# Fitting a helical minibinder to a Streptococcaceae DNA-binding protein

How does a binder cover a surface where aromatic rings lie beside charged side chains? Nonpolar groups benefit from burial, while polar groups need partners to replace the water they lose. A mostly helical site on a DNA-binding protein from Streptococcaceae poses this problem to a 92-residue minibinder.

Target sequence: MEENYKDKRGISELFDVPIKTLNNDLTEMRRTEFNVYILRPSHKRVYINVEGYKAFIEYKKQLRESTI

Starting binder: SASLLIDIIVLRALAHRFAKKRSPKAYRKIKRAGKRFRRNQEDREVVKEFVEVVLKQIEKIAKGSSDRAVRREARRLLRKARRLLRELEAQQ

The two are predicted to dock like this:
Amino acid sequence: MEENYKDKRGISELFDVPIKTLNNDLTEMRRTEFNVYILRPSHKRVYINVEGYKAFIEYKKQLRESTI
Amino acid sequence: SASLLIDIIVLRALAHRFAKKRSPKAYRKIKRAGKRFRRNQEDREVVKEFVEVVLKQIEKIAKGSSDRAVRREARRLLRKARRLLRELEAQQ
């Protein structure tokens, strides 16, 4: 259906974000319910759901607008 | 649509964060419904049920709180949830 996964380079290119920024975002995602959008078949292979990452960016934006 | 799905995923995350610090019971209910939503994102009735659980649980937290900031944030989340429900119903 929307199982659209890309590796780090693919996400970086699609969203125009540096790999360093993406690594920080992934660390944050692992600490939240967004962890489900990170697929790690092995230590060296990480795939990220495109819709999940897009939602994470939007979540952070809306969180900054929250007063609590 | 993809836009609607993203908005519901964001609602889930905001609702989790809001409920976690305020009601363990509400948090568990939202989390359980959220797992079902995640596994069945193509099933419109399951997606609708999830948004309804969020609405119900956020309303309960608001009713039980005398904190104006909590009530204000709850109203903001409720507006988002009600809009998404309307969009889901319009696509039926």
């Amino acid at each position: 259906m929307e199982e659209n996964y890309k590796d780090k380079r693919g996400i970086s290119e699609l969203f125009d974000v540096p790999i360093k920024t993406l690594n920080n975002d992934l660390t944050e995602m692992r600490r939240t319910e967004f962890n489900v959008y990170i697929l790690r078949p092995s230590h060296k292979r990480v795939y990220i759901n495109v819709e999940g990452y897009k939602a994470f960016i939007e979540y952070k934006k809306q969180l900054r607008e929250s007063t609590i | 649509s993809a836009s609607l799905l993203i908005d519901i995923i964001v609602l889930r995350a905001l609702a989790h964060r809001f409920a976690k610090k305020r009601s363990p019971k509400a948090y568990r209910k939202i989390k359980r419904a959220g797992k079902r939503f995640r596994r069945n994102q193509e099933d419109r009735e399951v997606v609708k049920e999830f948004v309804e659980v969020v609405l119900k649980q956020i309303e309960k937290i608001a009713k039980g709180s005398s904190d104006r900031a909590v009530r204000r944030e709850a109203r903001r989340l409720l507006r988002k949830a009600r809009r998404l429900l309307r969009e889901l119903e319009a696509q039926q």

All structures and outcomes here come from computational prediction, and none is measured.

At the start, the binder's first helix lies across target Phe34, Tyr37, Ala55 and Tyr59, with its second and fourth helices contacting the flanks. Each mutant is made from the best binder so far, the incumbent, and compared with it.

## Asparagine in place of Leu14

This change is predicted to be severely damaging. Leu14, on the first helix, rests against target Tyr59, whereas the mutant cannot be placed on the target with confidence. A small polar amide is probably a poor substitute for leucine against an aromatic ring.

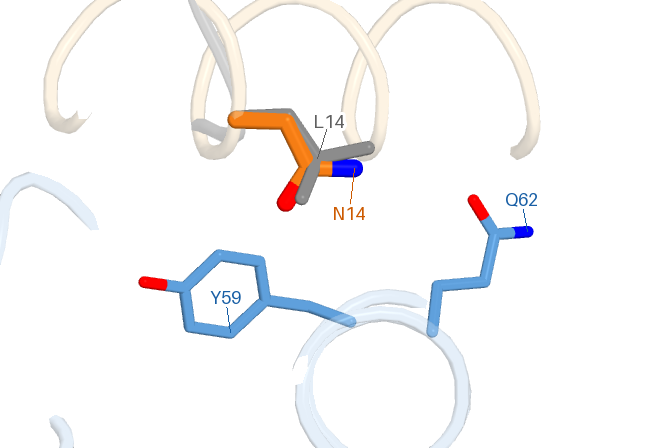
Asparagine (orange) in place of Leu14 (gray), with the mutant laid onto the earlier pose and target Tyr59 and Gln62 in blue. Only one of the repeated predictions is pictured each time, with dashes for its possible hydrogen bonds; the discussion ignores those that don't recur across predictions.

## Asparagine in place of Leu5, valine in place of Ala13

The mutant comes out behind in the prediction. On the first helix, Leu5 has no stable partner and Asn5 only grazes target Glu51. Val13 retains alanine's contacts with target Phe34 and Tyr59 and adds Glu33, but binder Arg17, Phe18 and Glu73 lose contacts with target Ile68. This mutant alone cannot apportion the blame.

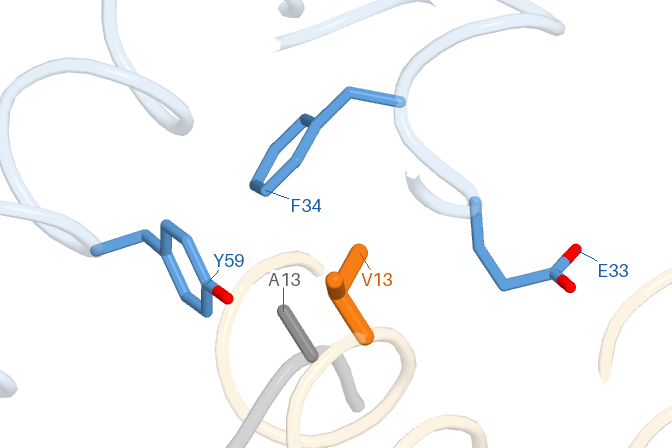
Valine in place of Ala13, with target Glu33, Phe34 and Tyr59.

## Valine in place of Ala13

By itself, valine falls far behind in the prediction. It again meets target Glu33, Phe34 and Tyr59, while binder Arg17 and Phe18 release target Ile68 and binder Asp7 approaches the like-charged target Glu58. The branched side chain may be too bulky here, shifting the helix. The contacts do not explain why the loss is milder alongside Asn5.

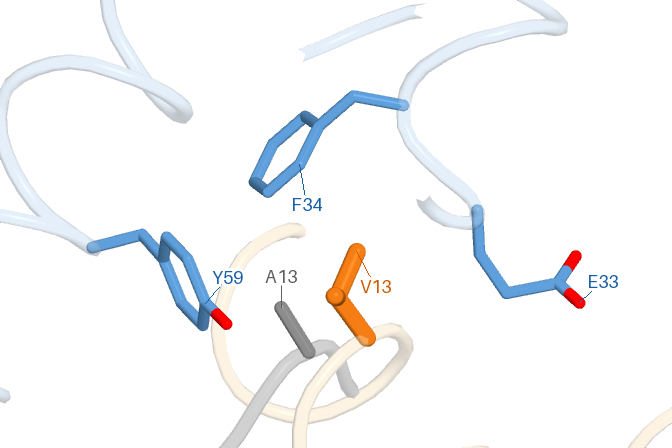
Valine in place of Ala13, beside target Glu33, Phe34 and Tyr59.

## Histidine in place of Gln41

Histidine is predicted to be tolerated, without benefit, so the incumbent stays. This loop position trades a glancing contact with target Tyr37 for packing against target Met1, and binder Tyr27 gains a hydrogen bond to target Glu33. Extra contacts need not improve a design.

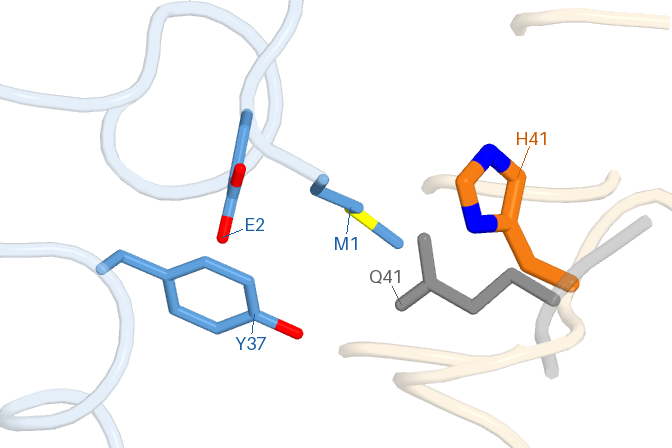
Histidine in place of Gln41, with target Met1, Glu2 and Tyr37.

## Glutamine in place of Arg38

This mutant comes out ahead in the prediction and becomes the incumbent. On the second helix, glutamine preserves arginine's packing against target Val36 and adds a hydrogen bond to target Tyr37. Binder Arg12 also bonds to that tyrosine, and binder Ile9 reaches target Phe34. The shorter, neutral amide seems to suit the tyrosine while letting nearby side chains settle.

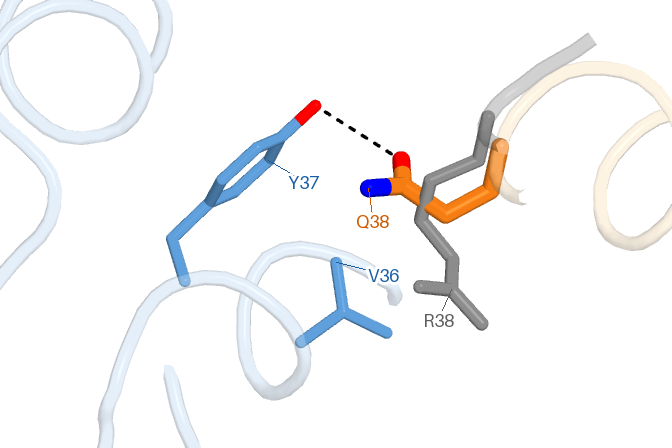
Glutamine in place of Arg38, with target Val36 and Tyr37.

## Glutamate in place of Arg17

Reversing this charge is predicted to be damaging. Arg17, on the first helix, lies against target Leu63, while glutamate lies against target Tyr59 instead. Shorter reach, or a carboxylate on a largely nonpolar patch, could be the cost. New contacts between binder Glu42 and target Met1 do not make up for it.

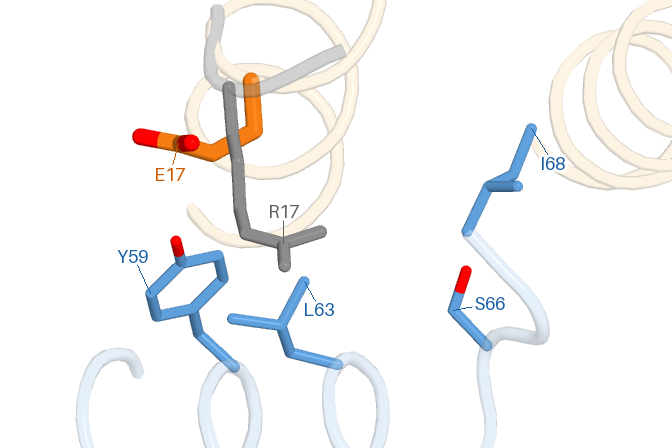
Glutamate in place of Arg17, with target Tyr59, Leu63, Ser66 and Ile68.

## Valine in place of Ala13, aspartate in place of Glu73

The prediction puts this pair far behind. Val13 still meets target Phe34 and Tyr59, but binder Ile9 loses target Phe34. On the fourth helix, Glu73's packing against target Ser66 and Ile68 gives way to aspartate's faint contact with Thr67. Valine's earlier result makes it the likely culprit, though aspartate may contribute.

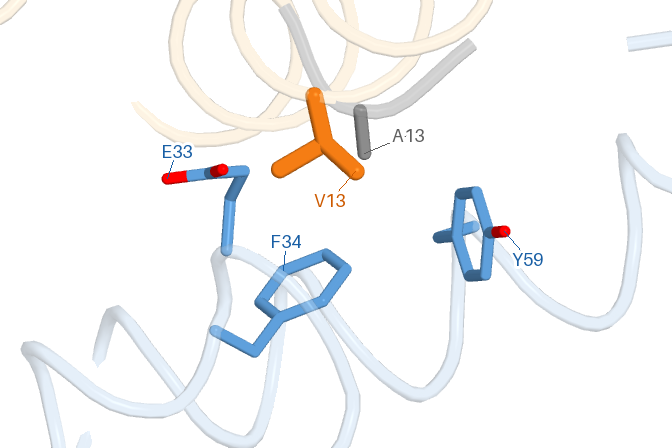
Valine in place of Ala13, shown with target Glu33, Phe34 and Tyr59.

## Methionine in place of Gln38, lysine in place of Arg76

Together these changes are predicted to be damaging. Methionine touches target Tyr37 but gives up glutamine's hydrogen bond to it and the contact with target Val36. On the fourth helix, Arg76 forms a salt bridge with target Glu65, whereas lysine finds no lasting partner despite its equal charge. Either loss could matter.

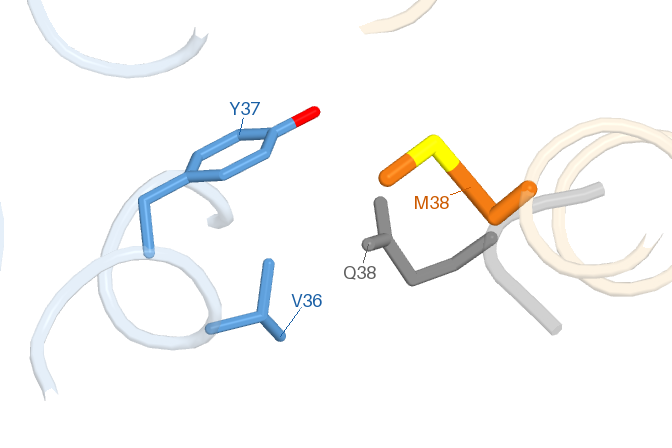
Methionine in place of Gln38, with target Val36 and Tyr37.

## Methionine in place of Leu14, asparagine in place of Lys80

This mutant trails the incumbent in the prediction. Methionine keeps leucine's contacts with target Tyr59 and Gln62 and extends to Leu63. Asparagine, on the fourth helix, loses lysine's hydrogen bond to target Gln62. It may be too short, or flexible methionine may be costly to fix in position; the two effects are not separated.

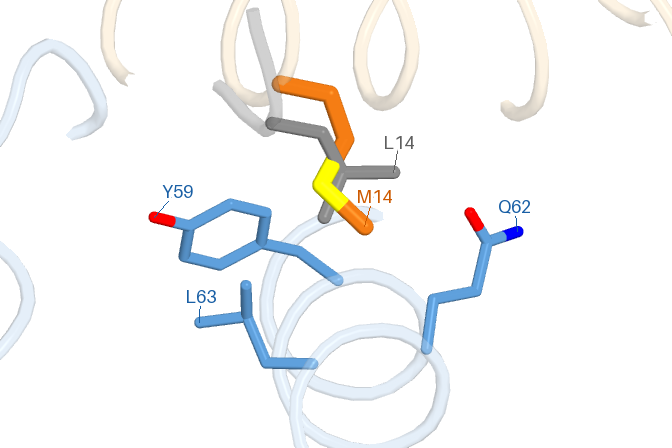
Methionine in place of Leu14, with target Tyr59, Gln62 and Leu63.

## Leucine in place of Arg12, glutamine in place of Lys31

The pair is predicted to be advantageous, and both changes carry forward. Position 12, on the first helix, exchanges a hydrogen bond to target Tyr37 for packing against target Glu33. Position 31, on the second, loses its slight contact with that glutamate. Binder Gln38 now bonds to the backbone of target Glu33, and binder Leu5 and Ile6 reach target Glu51. Better overall seating is plausible, but neither change can be credited alone.

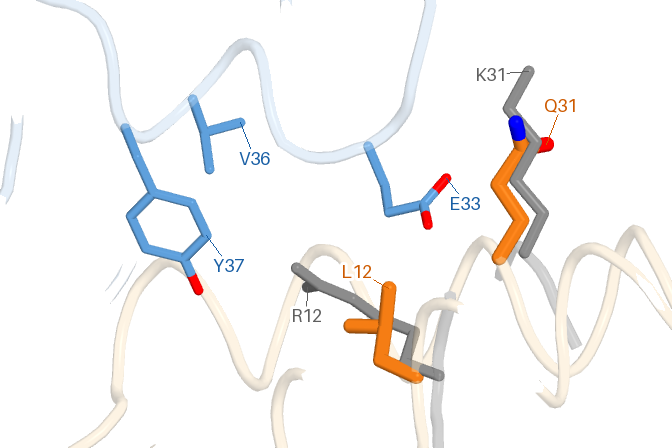
Leucine in place of Arg12 and glutamine in place of Lys31, with target Glu33, Val36 and Tyr37.

## Threonine in place of His16, serine in place of Glu42

The mutant comes out about level in the prediction and is not kept. On the first helix, threonine maintains histidine's packing against target Glu33 without its hydrogen bond. Binder Gln31 bonds to that glutamate instead, perhaps compensating. In the loop, serine only brushes target Met1, where Glu42 packs.

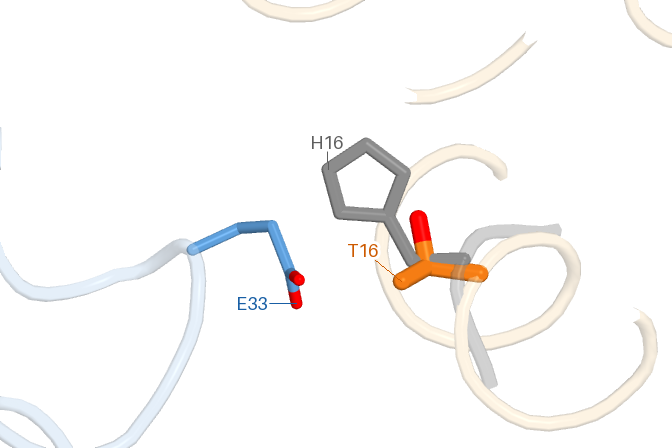
Threonine in place of His16, with target Glu33.

## Valine in place of Ile6, glutamine in place of Lys80

These changes come out ahead in the prediction, giving a new incumbent. On the first helix, valine covers target Glu51, Lys54 and Ala55 as isoleucine does. On the fourth, glutamine preserves lysine's hydrogen bond to target Gln62. Binder Glu42 loosens from target Met1. The contacts explain neither the gain nor which change supplies it.

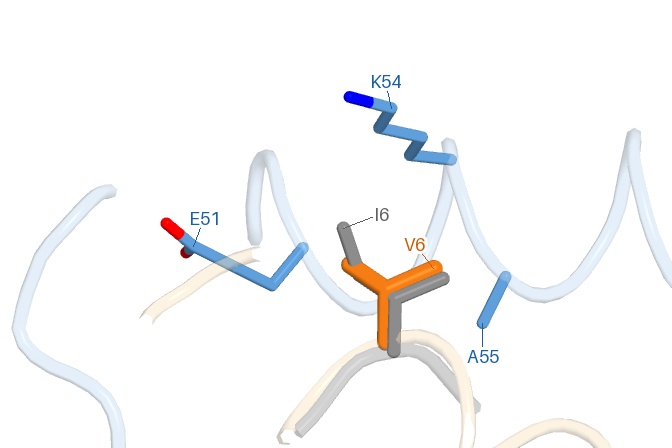
Valine in place of Ile6, with target Glu51, Lys54 and Ala55.

## Histidine in place of Arg17, arginine in place of Glu73

This combination is predicted to be tolerated, and the incumbent stands. Histidine retains arginine's contact with target Leu63, and binder Leu14 picks up target Gln62. Glu73 by now has no regular partner, and arginine there merely skims target Thr67, which may be why reversing its charge matters little.

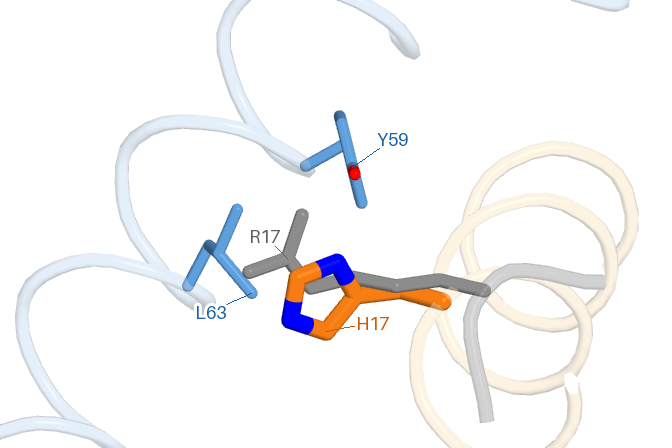
Histidine in place of Arg17, with target Tyr59 and Leu63.

## Serine in place of Glu42

Serine alone makes no appreciable difference in the prediction and is not adopted. Glutamate's marginal contact with target Met1 disappears, suggesting that this loop side chain contributes little to the incumbent's interface.

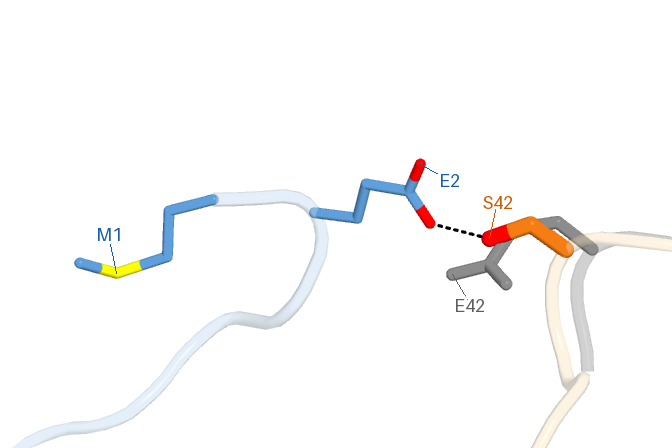
Serine in place of Glu42, with target Met1 and Glu2.

## Histidine in place of Arg17

The prediction places this mutant about even with the incumbent, so arginine stays. Both side chains lie against target Leu63, and binder Leu14 again gains target Gln62. Since histidine is mostly neutral, this position apparently does not require a positive charge, although glutamate fares poorly there.

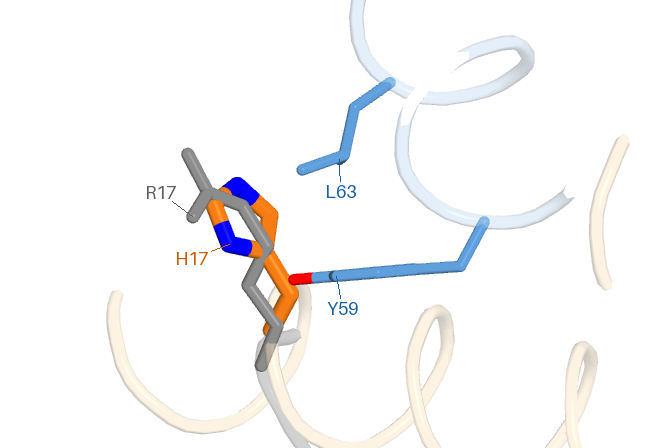
Histidine in place of Arg17, beside target Tyr59 and Leu63.

## Serine in place of Glu42, threonine in place of Glu73

This pair is predicted to be advantageous, and both changes are kept. Ser42 now packs against target Met1. Unlike the unengaged Glu73, Thr73 hydrogen-bonds to the backbone of target Thr67 and rests against target Ile68. Binder Leu14 and Arg17 also close around that isoleucine and binder Lys21 bonds to its backbone, though binder Gln80 loses its bond to target Gln62.

Because serine alone is neutral on the same incumbent, threonine probably drives the gain, possibly with serine's help. Its hydroxyl and methyl groups suit a loop offering both exposed backbone and a nonpolar side chain.

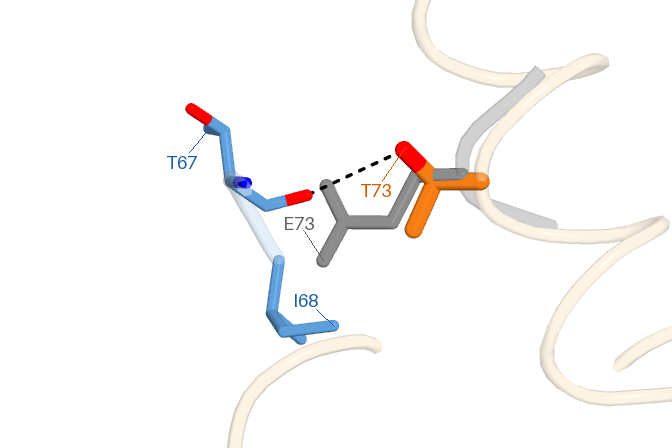
Threonine in place of Glu73, with target Thr67 and Ile68.

## The resulting design

That last mutant is the best overall, far ahead of the start in the prediction and with a confidently modelled interface. It carries Val6, Leu12, Gln31, Gln38, Ser42, Thr73 and Gln80.

Final sequence: SASLLVDIIVLLALAHRFAKKRSPKAYRKIQRAGKRFQRNQSDREVVKEFVEVVLKQIEKIAKGSSDRAVRRTARRLLRQARRLLRELEAQQ

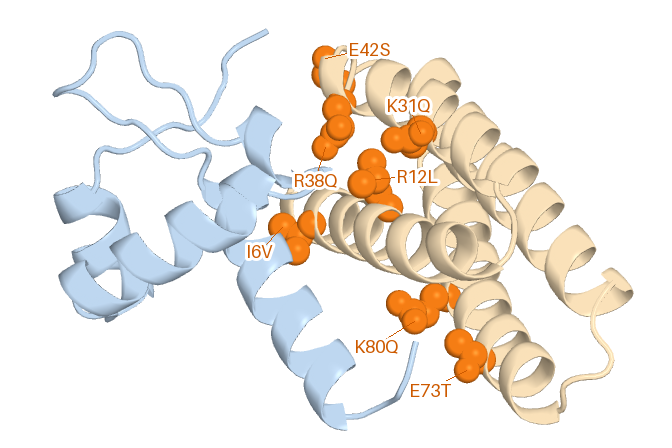
The final complex, with the target pale blue, the binder pale orange and side chains that differ from the start as orange spheres.

## What this target wants from a binder

The predictions favor a nonpolar face on the first helix, where binder Val6, Ile9, Val10, Ala13 and Leu14 cover target Phe34, Tyr37, Ala55 and Tyr59. Position 13 appears to need a very small side chain and position 14 a hydrophobic one such as leucine. At position 17, either arginine or histidine serves against target Leu63.

Around this core, they favor neutral side chains that both pack and hydrogen-bond: glutamine at 38 for target Tyr37 and the Glu33 backbone, and threonine at 73 for target Thr67 and Ile68. Binder Leu12 with Gln31, and Val6 with Gln80, are supported only as pairs. Loop positions 41 and 42 accept the changes tried.

The predictions argue most strongly against valine at 13 and asparagine at 14, and also against glutamate at 17. Methionine at 14 or 38 is doubtful, although each appears only alongside another change.